Editing a nanobody against nucleotide reductase subunit C

The binder covers an acidic surface of nucleotide reductase subunit C from Caudoviricetes, made of a helix, neighboring loops and tyrosine-bearing strands. All structures and binding changes here are computed, and none has been checked by measurement.

Target: MDNLYTQELLTKLSEIIIENDMDSDKDGKYNDDGIKFVTVKEGDWIDEGKYSYCDWTFFFPELNVYVHCSQSRSGSYYSDYYYDDPDFSFVEPYTKTIVVTDYRTVKVTA

Starting nanobody: DVQLQASGGGSVQAGGSLRLSCVASQNVYSFVSVGWYRQVPGSQRERVALIYVTVILYAGSVEGRFTISRDNAKNSIYLQMNNLKPEDSAVYYCRAKNDNIYWGQGTQVTVSS

This is the structural model for those sequences.
Amino acid sequence: MDNLYTQELLTKLSEIIIENDMDSDKDGKYNDDGIKFVTVKEGDWIDEGKYSYCDWTFFFPELNVYVHCSQSRSGSYYSDYYYDDPDFSFVEPYTKTIVVTDYRTVKVTA
Amino acid sequence: DVQLQASGGGSVQAGGSLRLSCVASQNVYSFVSVGWYRQVPGSQRERVALIYVTVILYAGSVEGRFTISRDNAKNSIYLQMNNLKPEDSAVYYCRAKNDNIYWGQGTQVTVSS
């Protein structure tokens, strides 16, 4: 079976991402395992009331593999945050066409 | 406004043990990650141990000898260092991350052969 997308690989890649604290800092922060990754979608914490959510997408060029991470936390700026464990998955880029209906003024005719 | 104060360094003979402590100004479970790093002069600071939420990771060179832990009652992060080797000699820094990254002041560990 030649499936690259195994749980064993996902676990290894997720540990590499975690070892670097979700930070793709390029100035010598590559781990000793020699597997490099870059952030292709930066995470921003989005407040949704009681919980805030953040997601990242990372790319491992040597493997040509993308990994998505999602994470939630509770609390606020005025109280301590409490973080949940991150959730990792393989993803792939795709393109899509979005059809948007909009409206324009129609002149009245005599 | 986050403060980290590291302590517990010292001189020890090879094979000995030390316990580093890092007192934070807030609940240590409120950081997404806490960790210990070390630096030898002229080299980059390297990660020794990390707790990311519930995931614990160690540098290969210290695995099985060092143990990172937290104590919420004392707002503290610990590094228990057993079977110390001369190559473990370095300045050790605690680190904590939330929206920002915070570093403690270093504490010197010197291991003599």

Numbering runs sequentially along each chain, without an antibody scheme. Edited residues belong to the binder, and the residues they touch belong to the target. Each variant is compared with the template, the best design so far.

Q: In the binder's CDR1 loop, Val32 packs on Tyr83 and Ser33 hydrogen-bonds to Asp21. Can V32I + S33G be regarded as beneficial?

A: No, it is predicted to be detrimental. Ile32 still meets Tyr83, but glycine lacks serine's hydroxyl, and binder Leu50 leaves Glu19. The missing hydrogen bond may be the main cost.

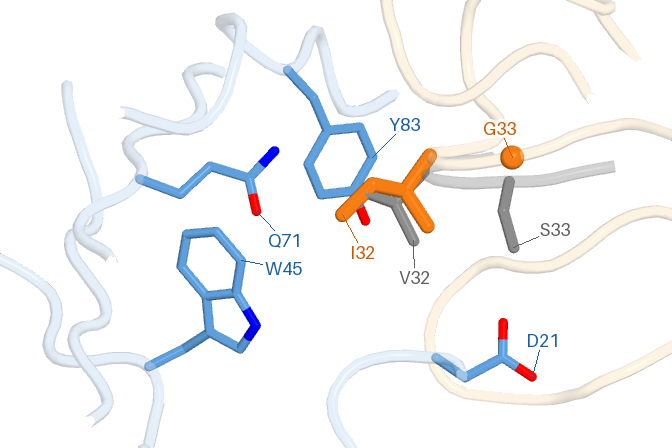
V32I + S33G near target Asp21 and Tyr83, with old side chains gray, new ones orange and target residues blue. Throughout, dashed lines are the polar contacts of just the one model drawn; a bond that most other predictions lack is treated as absent in the text.

Q: In CDR2, Val53 rests on Tyr83, Asp84 and Asp85, while Thr54 hydrogen-bonds to Asp85 through backbone and side chain. Is V53P + T54S going to bind worse?

A: Yes, far worse in the model, with no reliable placement. Proline may distort the backbone that holds Asp85.

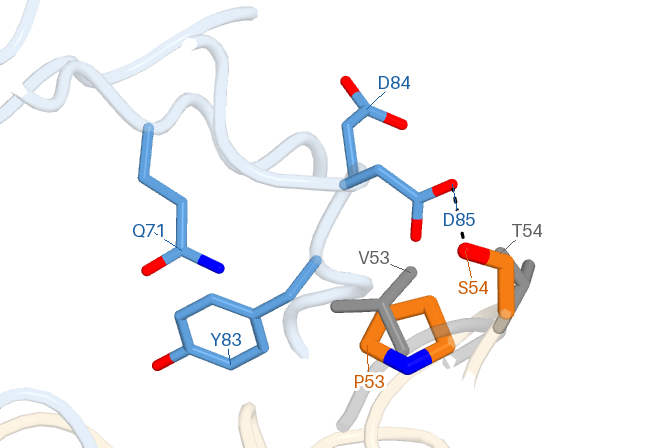
V53P + T54S near target Tyr83, Asp84 and Asp85.

Q: CDR2's Leu57 lies against Glu15, Ile18 and Glu19. If V53P + L57M were made, again replacing the valine on Tyr83, would binding suffer?

A: Yes, predicted binding suffers badly, and no dependable pose emerges. Proline is the shared suspect, though it is never tested alone.

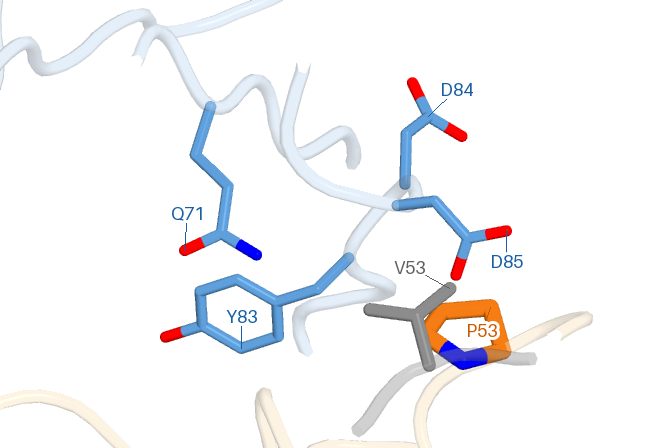
V53P near target Tyr83, Asp84 and Asp85.

Q: Val32 touches Tyr83, and CDR2's Leu50 touches Ile18 and Glu19. Rate V32T + L50F: helps, hurts, or neutral?

A: It is predicted to hurt greatly, leaving the binding position uncertain. Threonine adds polarity against a ring, and phenylalanine may crowd the helix.

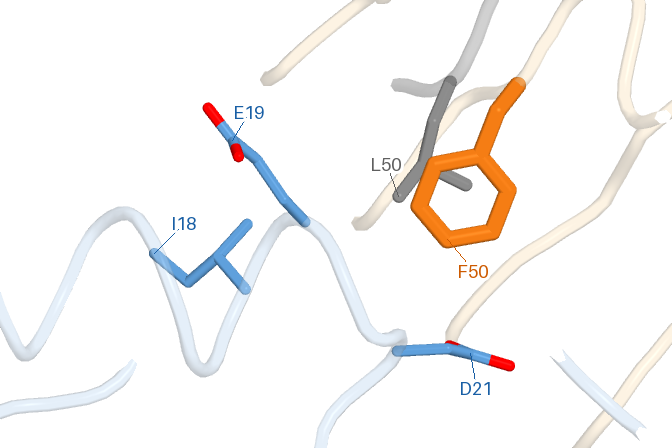
L50F near target Ile18, Glu19 and Asp21.

Q: Ser33 bonds to Asp21, while Asn98 in CDR3 only grazes Tyr83. Is S33Y + N98F a gain or a loss, in your view?

A: Seemingly a large predicted loss, without a convincing pose. Tyrosine may be too big for serine's place.

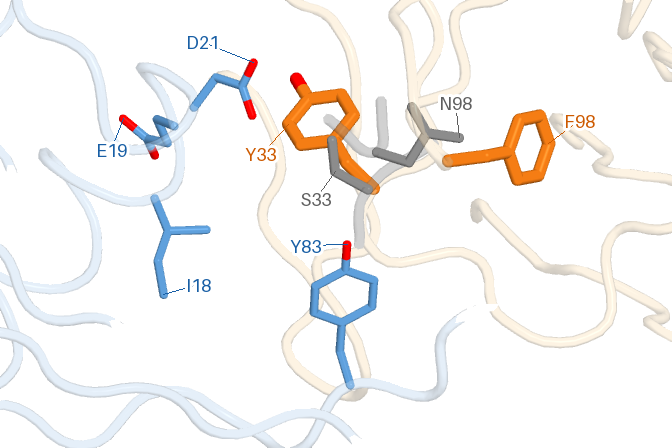
S33Y + N98F near target Asp21 and Tyr83.

Q: CDR3 makes salt bridges from Arg95 to Asp21 and from Asp99 to Arg73. Can R95Y + D99E be counted as beneficial?

A: No, it is computed to be detrimental. Neither newcomer holds a lasting contact, and binder Lys97 stops packing on Asp21. Tyrosine lacks the positive charge, and glutamate's extra length may misplace the negative one.

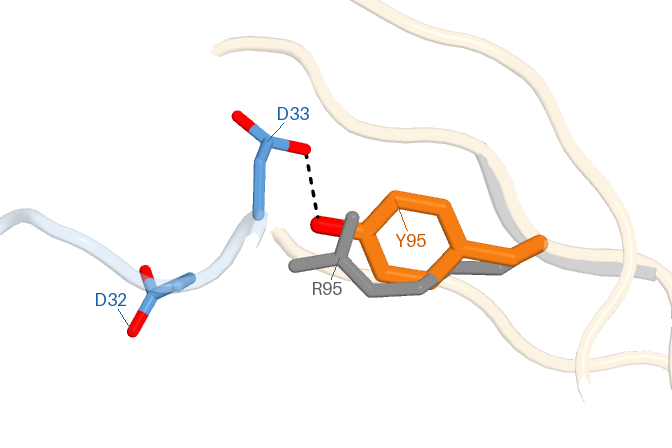
R95Y in superposed models, with target Asp32 and Asp33.

Q: Val32 and Val53 both touch Tyr83. Is V32F + V53Y going to bind worse?

A: Yes, it is predicted to bind worse. The binder relocates, putting Phe32 on Lys12 and Tyr53 on Glu8 and Leu9. The original site may lack room for the rings.

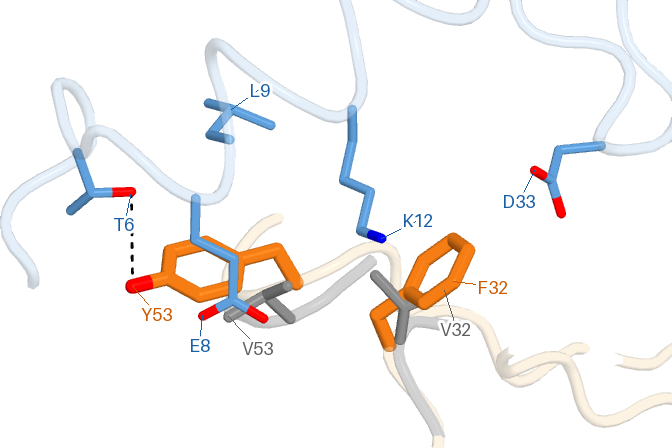
V32F + V53Y in superposed models, with target Glu8, Leu9 and Lys12.

Q: CDR2's Tyr52 touches Ile18, Asp21, Met22 and Pro86 and hydrogen-bonds to Gln71, while Leu57 covers the helix. With Y52I + L57K, would binding suffer?

A: Yes, severely in the prediction, which settles on no clear pose. Isoleucine lacks tyrosine's reach and hydroxyl, and lysine's attraction to the nearby glutamates apparently cannot compensate.

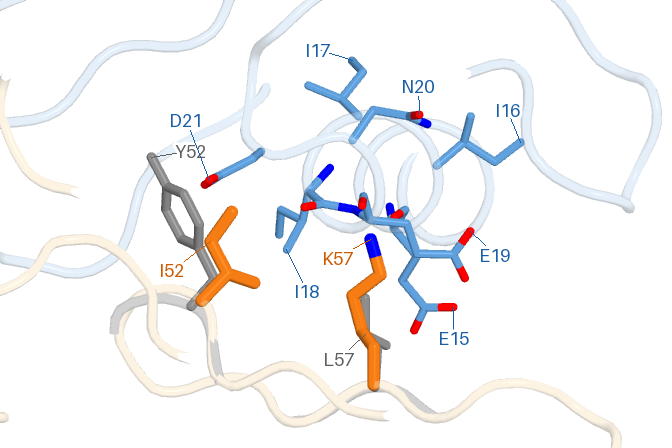
Y52I + L57K overlaid near target Glu15, Ile18, Glu19 and Asp21.

Q: Val53 packs on Tyr83 through Asp85, and its CDR2 neighbor Val55 on Ile18. Rate V53K + V55S: helps, hurts, or neutral?

A: It hurts predicted binding greatly, and placement becomes unreliable. Losing two compact nonpolar side chains may outweigh any benefit of positive charge.

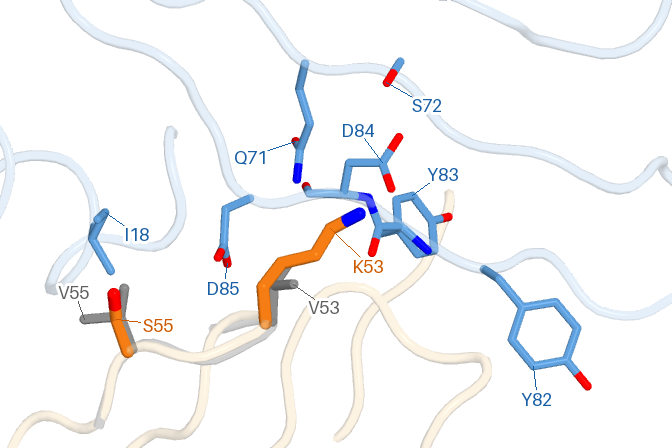
V53K + V55S overlaid near target Ile18, Tyr83 and Asp85.

Q: Ser33 bonds to Asp21, and Val53 sits against Tyr83 through Asp85. Would you call S33M + V53F a gain or a loss?

A: A heavy predicted loss, with no trustworthy pose. Both edits add bulk, and methionine cannot replace the hydroxyl.

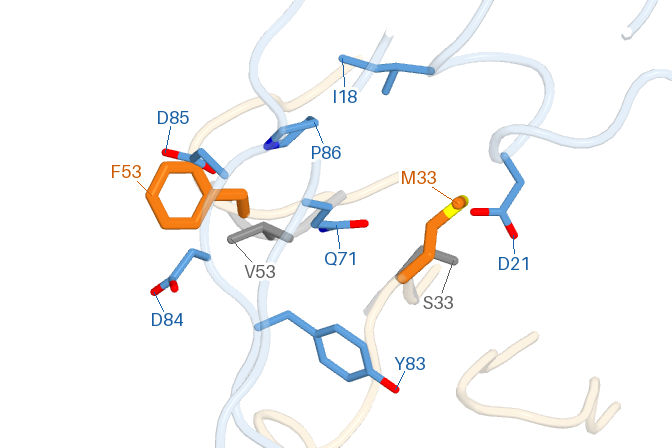
S33M + V53F overlaid near target Asp21, Tyr83 and Asp85.

Q: Leu50 and Leu57 both touch Ile18 and Glu19, and Leu57 also reaches Glu15. Can L50M + L57F be regarded as beneficial?

A: Yes, it is predicted to be beneficial and becomes the template. Met50 packs on Glu19 and Asp21, Phe57 keeps leucine's partners, and binder Val55 leaves Ile18. A flexible chain and a broad ring may fit the helix better, though their contributions cannot be separated.

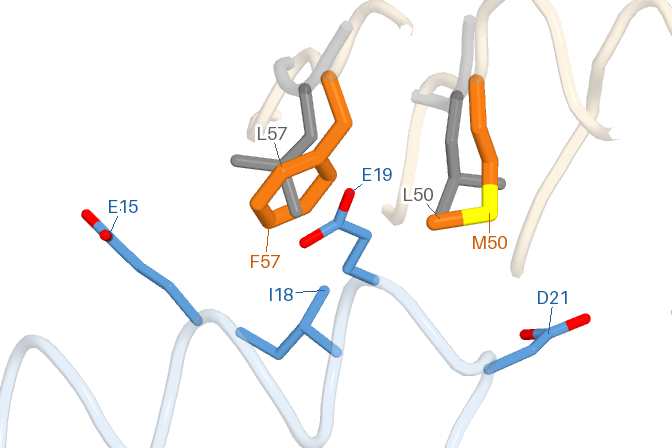
L50M + L57F near target Glu15, Ile18, Glu19 and Asp21.

Q: Phe57 now covers Glu15, Ile18 and Glu19, and Asp99 pairs with Arg73. Is F57Y + D99A going to bind worse?

A: Yes, worse by prediction. Tyr57 retains only Glu19 and Ala99 merely brushes Tyr83, although binder Val55 regains Ile18. The lost salt bridge is a plausible cause.

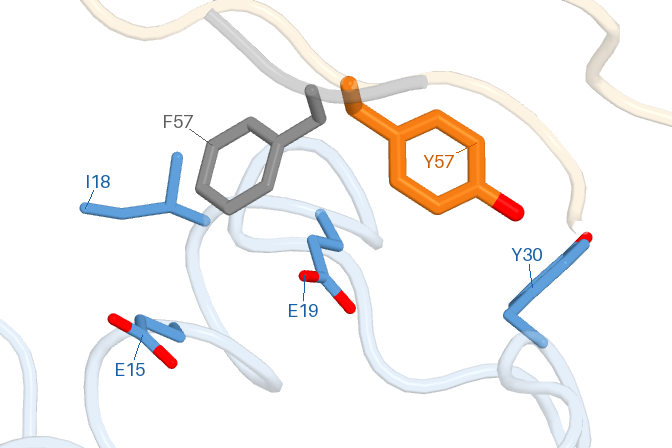
F57Y near target Glu15, Ile18 and Glu19.

Q: Tyr52 reaches from Ile18 to Gln71, and Phe57 lies on the helix. If Y52L + F57L were made, would binding suffer?

A: Yes, predicted binding falls sharply, and no firm pose remains. Leu57 worked in the starting design's pose, so suspicion falls on losing Tyr52.

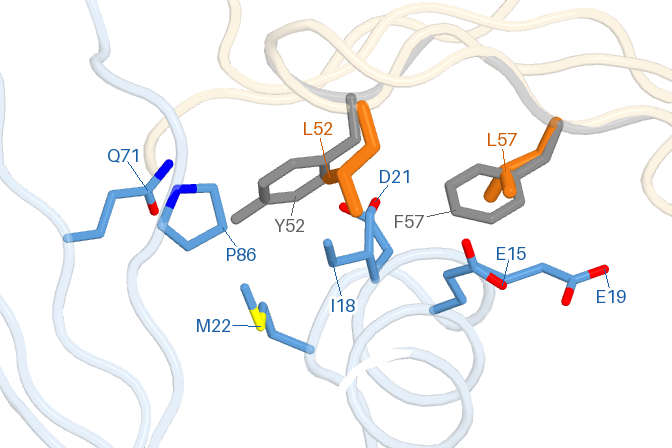
Y52L + F57L overlaid near target Ile18, Glu19 and Gln71.

Q: CDR1's Asn27 touches Asp80 in this template, and Asp99 pairs with Arg73. Rate N27K + D99Q: helps, hurts, or neutral?

A: It hurts in the model. Lys27 still touches Asp80, but Gln99 only skims Trp45, Arg73 and Tyr83, and binder Lys97 stops packing on Asp21. Uncharged glutamine cannot form the salt bridge, which probably matters.

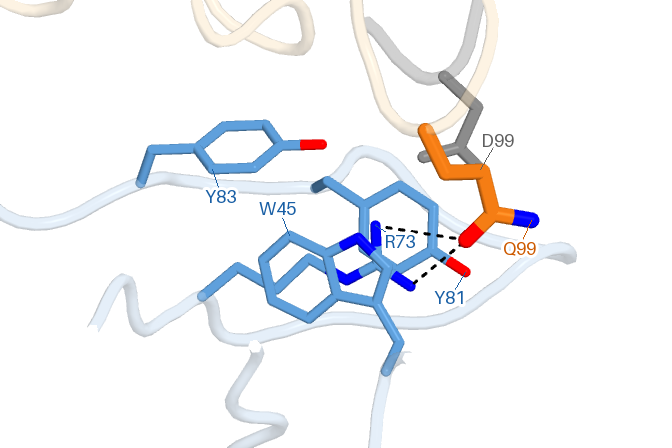
D99Q near target Trp45, Arg73 and Tyr83.

Q: Thr54 hydrogen-bonds to Asp85, and Arg95 pairs with Asp21. Is T54G + R95G a gain or a loss?

A: Seemingly a large predicted loss. The binder adopts another pose, and neither glycine keeps a stable contact. Removing anchors to both aspartates likely unseats it.

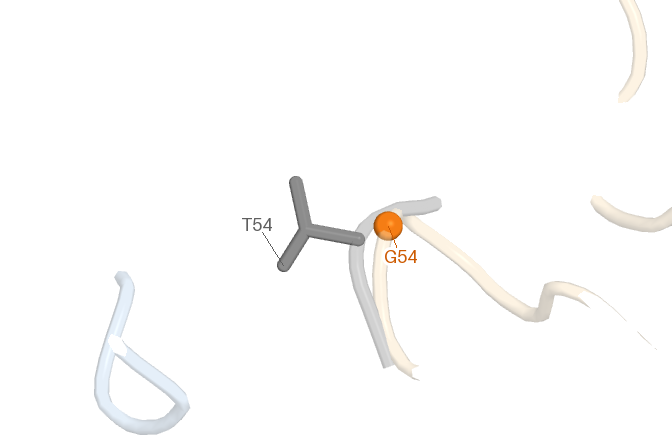
T54G in superposed models, with no target residue near enough to draw.

Q: CDR1's Ser30 touches Asp80, and Phe57 covers Glu15, Ile18 and Glu19. Can S30A + F57D be regarded as beneficial?

A: No, it is predicted to be inconsequential, so the template stays. Ala30 keeps Asp80, Asp57 sits against like-charged Glu19, and binder Gln44 gains Lys29. The contacts do not explain why the expected repulsion is tolerated.

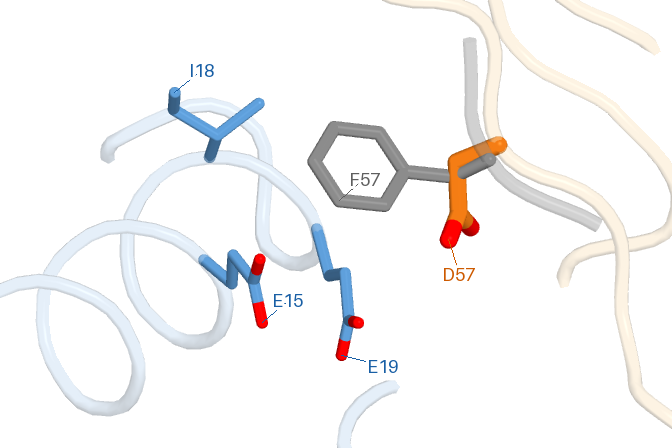
F57D near target Glu15, Ile18 and Glu19.

Q: Tyr52 bonds to Gln71 amid its packing partners, and Phe57 rests on the helix. Is Y52I + F57Y going to bind worse?

A: Yes, far worse by prediction, with no credible placement. Tyr57 allowed a pose earlier, again pointing toward the loss of Tyr52.

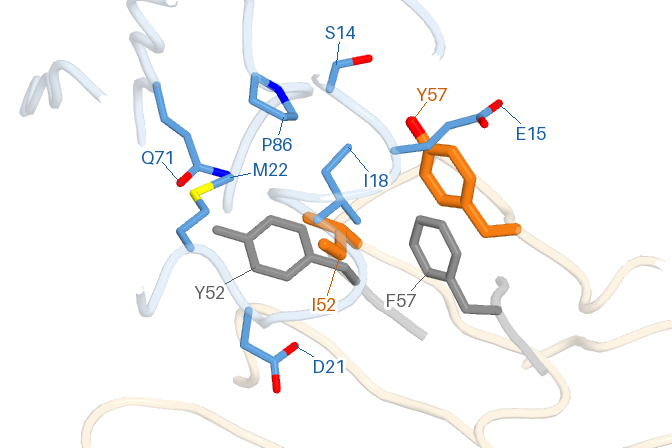
Y52I + F57Y near target Ile18, Met22, Gln71 and Pro86.

Q: Val55 now only grazes Asp85, while CDR3's Lys97 packs on Asp21, forms a salt bridge with it and hydrogen-bonds to its backbone. With V55W + K97R, would binding suffer?

A: No, predicted binding actually improves, making this the template. Trp55 packs on Glu15 and Ile18, while Arg97 keeps the packing and salt bridge without the backbone bond. Tryptophan's broad face may supply the gain, but neither edit is tested alone.

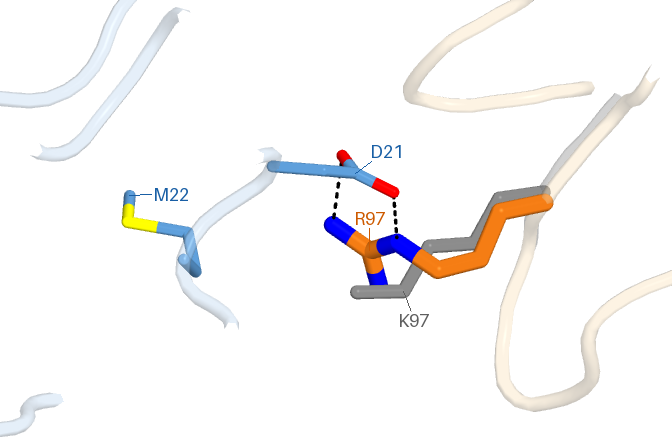
K97R near target Asp21 and Met22.

Q: Ser30 touches Asp80, and Tyr52 spans Ile18, Asp21, Met22, Gln71 and Pro86. Rate S30T + Y52V: helps, hurts, or neutral?

A: It hurts greatly in the prediction. Thr30 keeps Asp80, and both it and binder Tyr29 gain Tyr82, but Val52 retains only Ile18 and Met22. Valine seems too short to fill the site and cannot bond to Gln71.

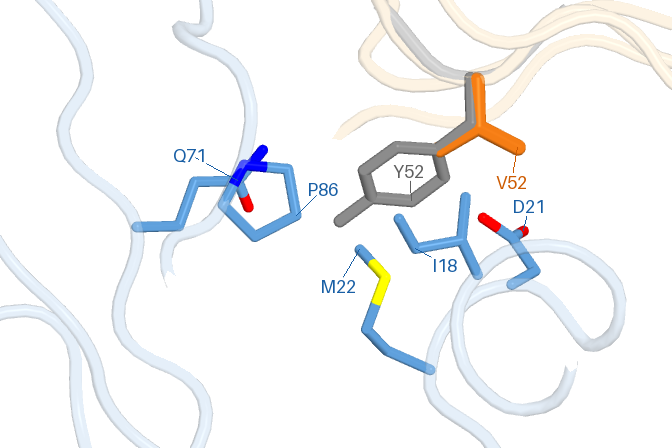
Y52V near target Ile18, Met22, Gln71 and Pro86.

The best design carries L50M + V55W + L57F + K97R. It is predicted to bind far better than the start, with moderate confidence in the modelled interface.

Final nanobody: DVQLQASGGGSVQAGGSLRLSCVASQNVYSFVSVGWYRQVPGSQRERVAMIYVTWIFYAGSVEGRFTISRDNAKNSIYLQMNNLKPEDSAVYYCRARNDNIYWGQGTQVTVSS

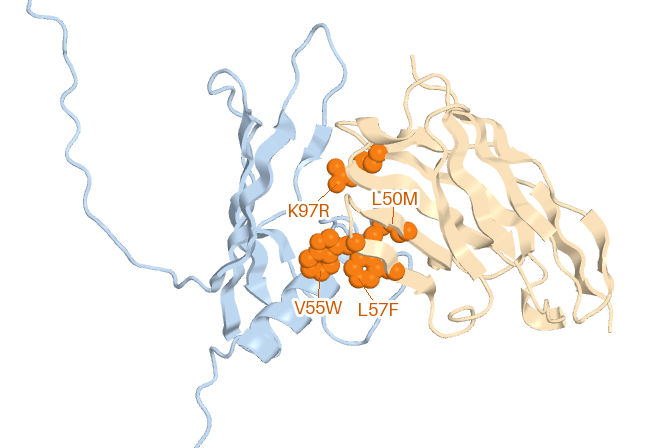
The final complex, with the target pale blue, the binder pale orange and side chains differing from the start as orange spheres.

Because the edits come in pairs, lessons about single positions are inferences. The predictions favor a binder centered on Tyr52, with its ring among target Ile18, Met22 and Pro86 and its hydroxyl on Gln71. Beside it, they favor compact Val32 and Val53 against target Tyr83, and Thr54 bonding to Asp85.

Target Asp21 appears to want a small hydrogen-bond donor at binder position 33 and positive side chains at 95 and 97. Binder Asp99 complements target Arg73, and the unedited framework Arg47 pairs with target Glu19. Along the helix, the predictions favor flexible Met50 with aromatic Trp55 and Phe57, although position 57 also tolerates aspartate in one pairing.

They disfavor aliphatic replacements for binder Tyr52, proline or large side chains at 53, bulk at 33, and edits that break the salt bridges of Arg95 and Asp99.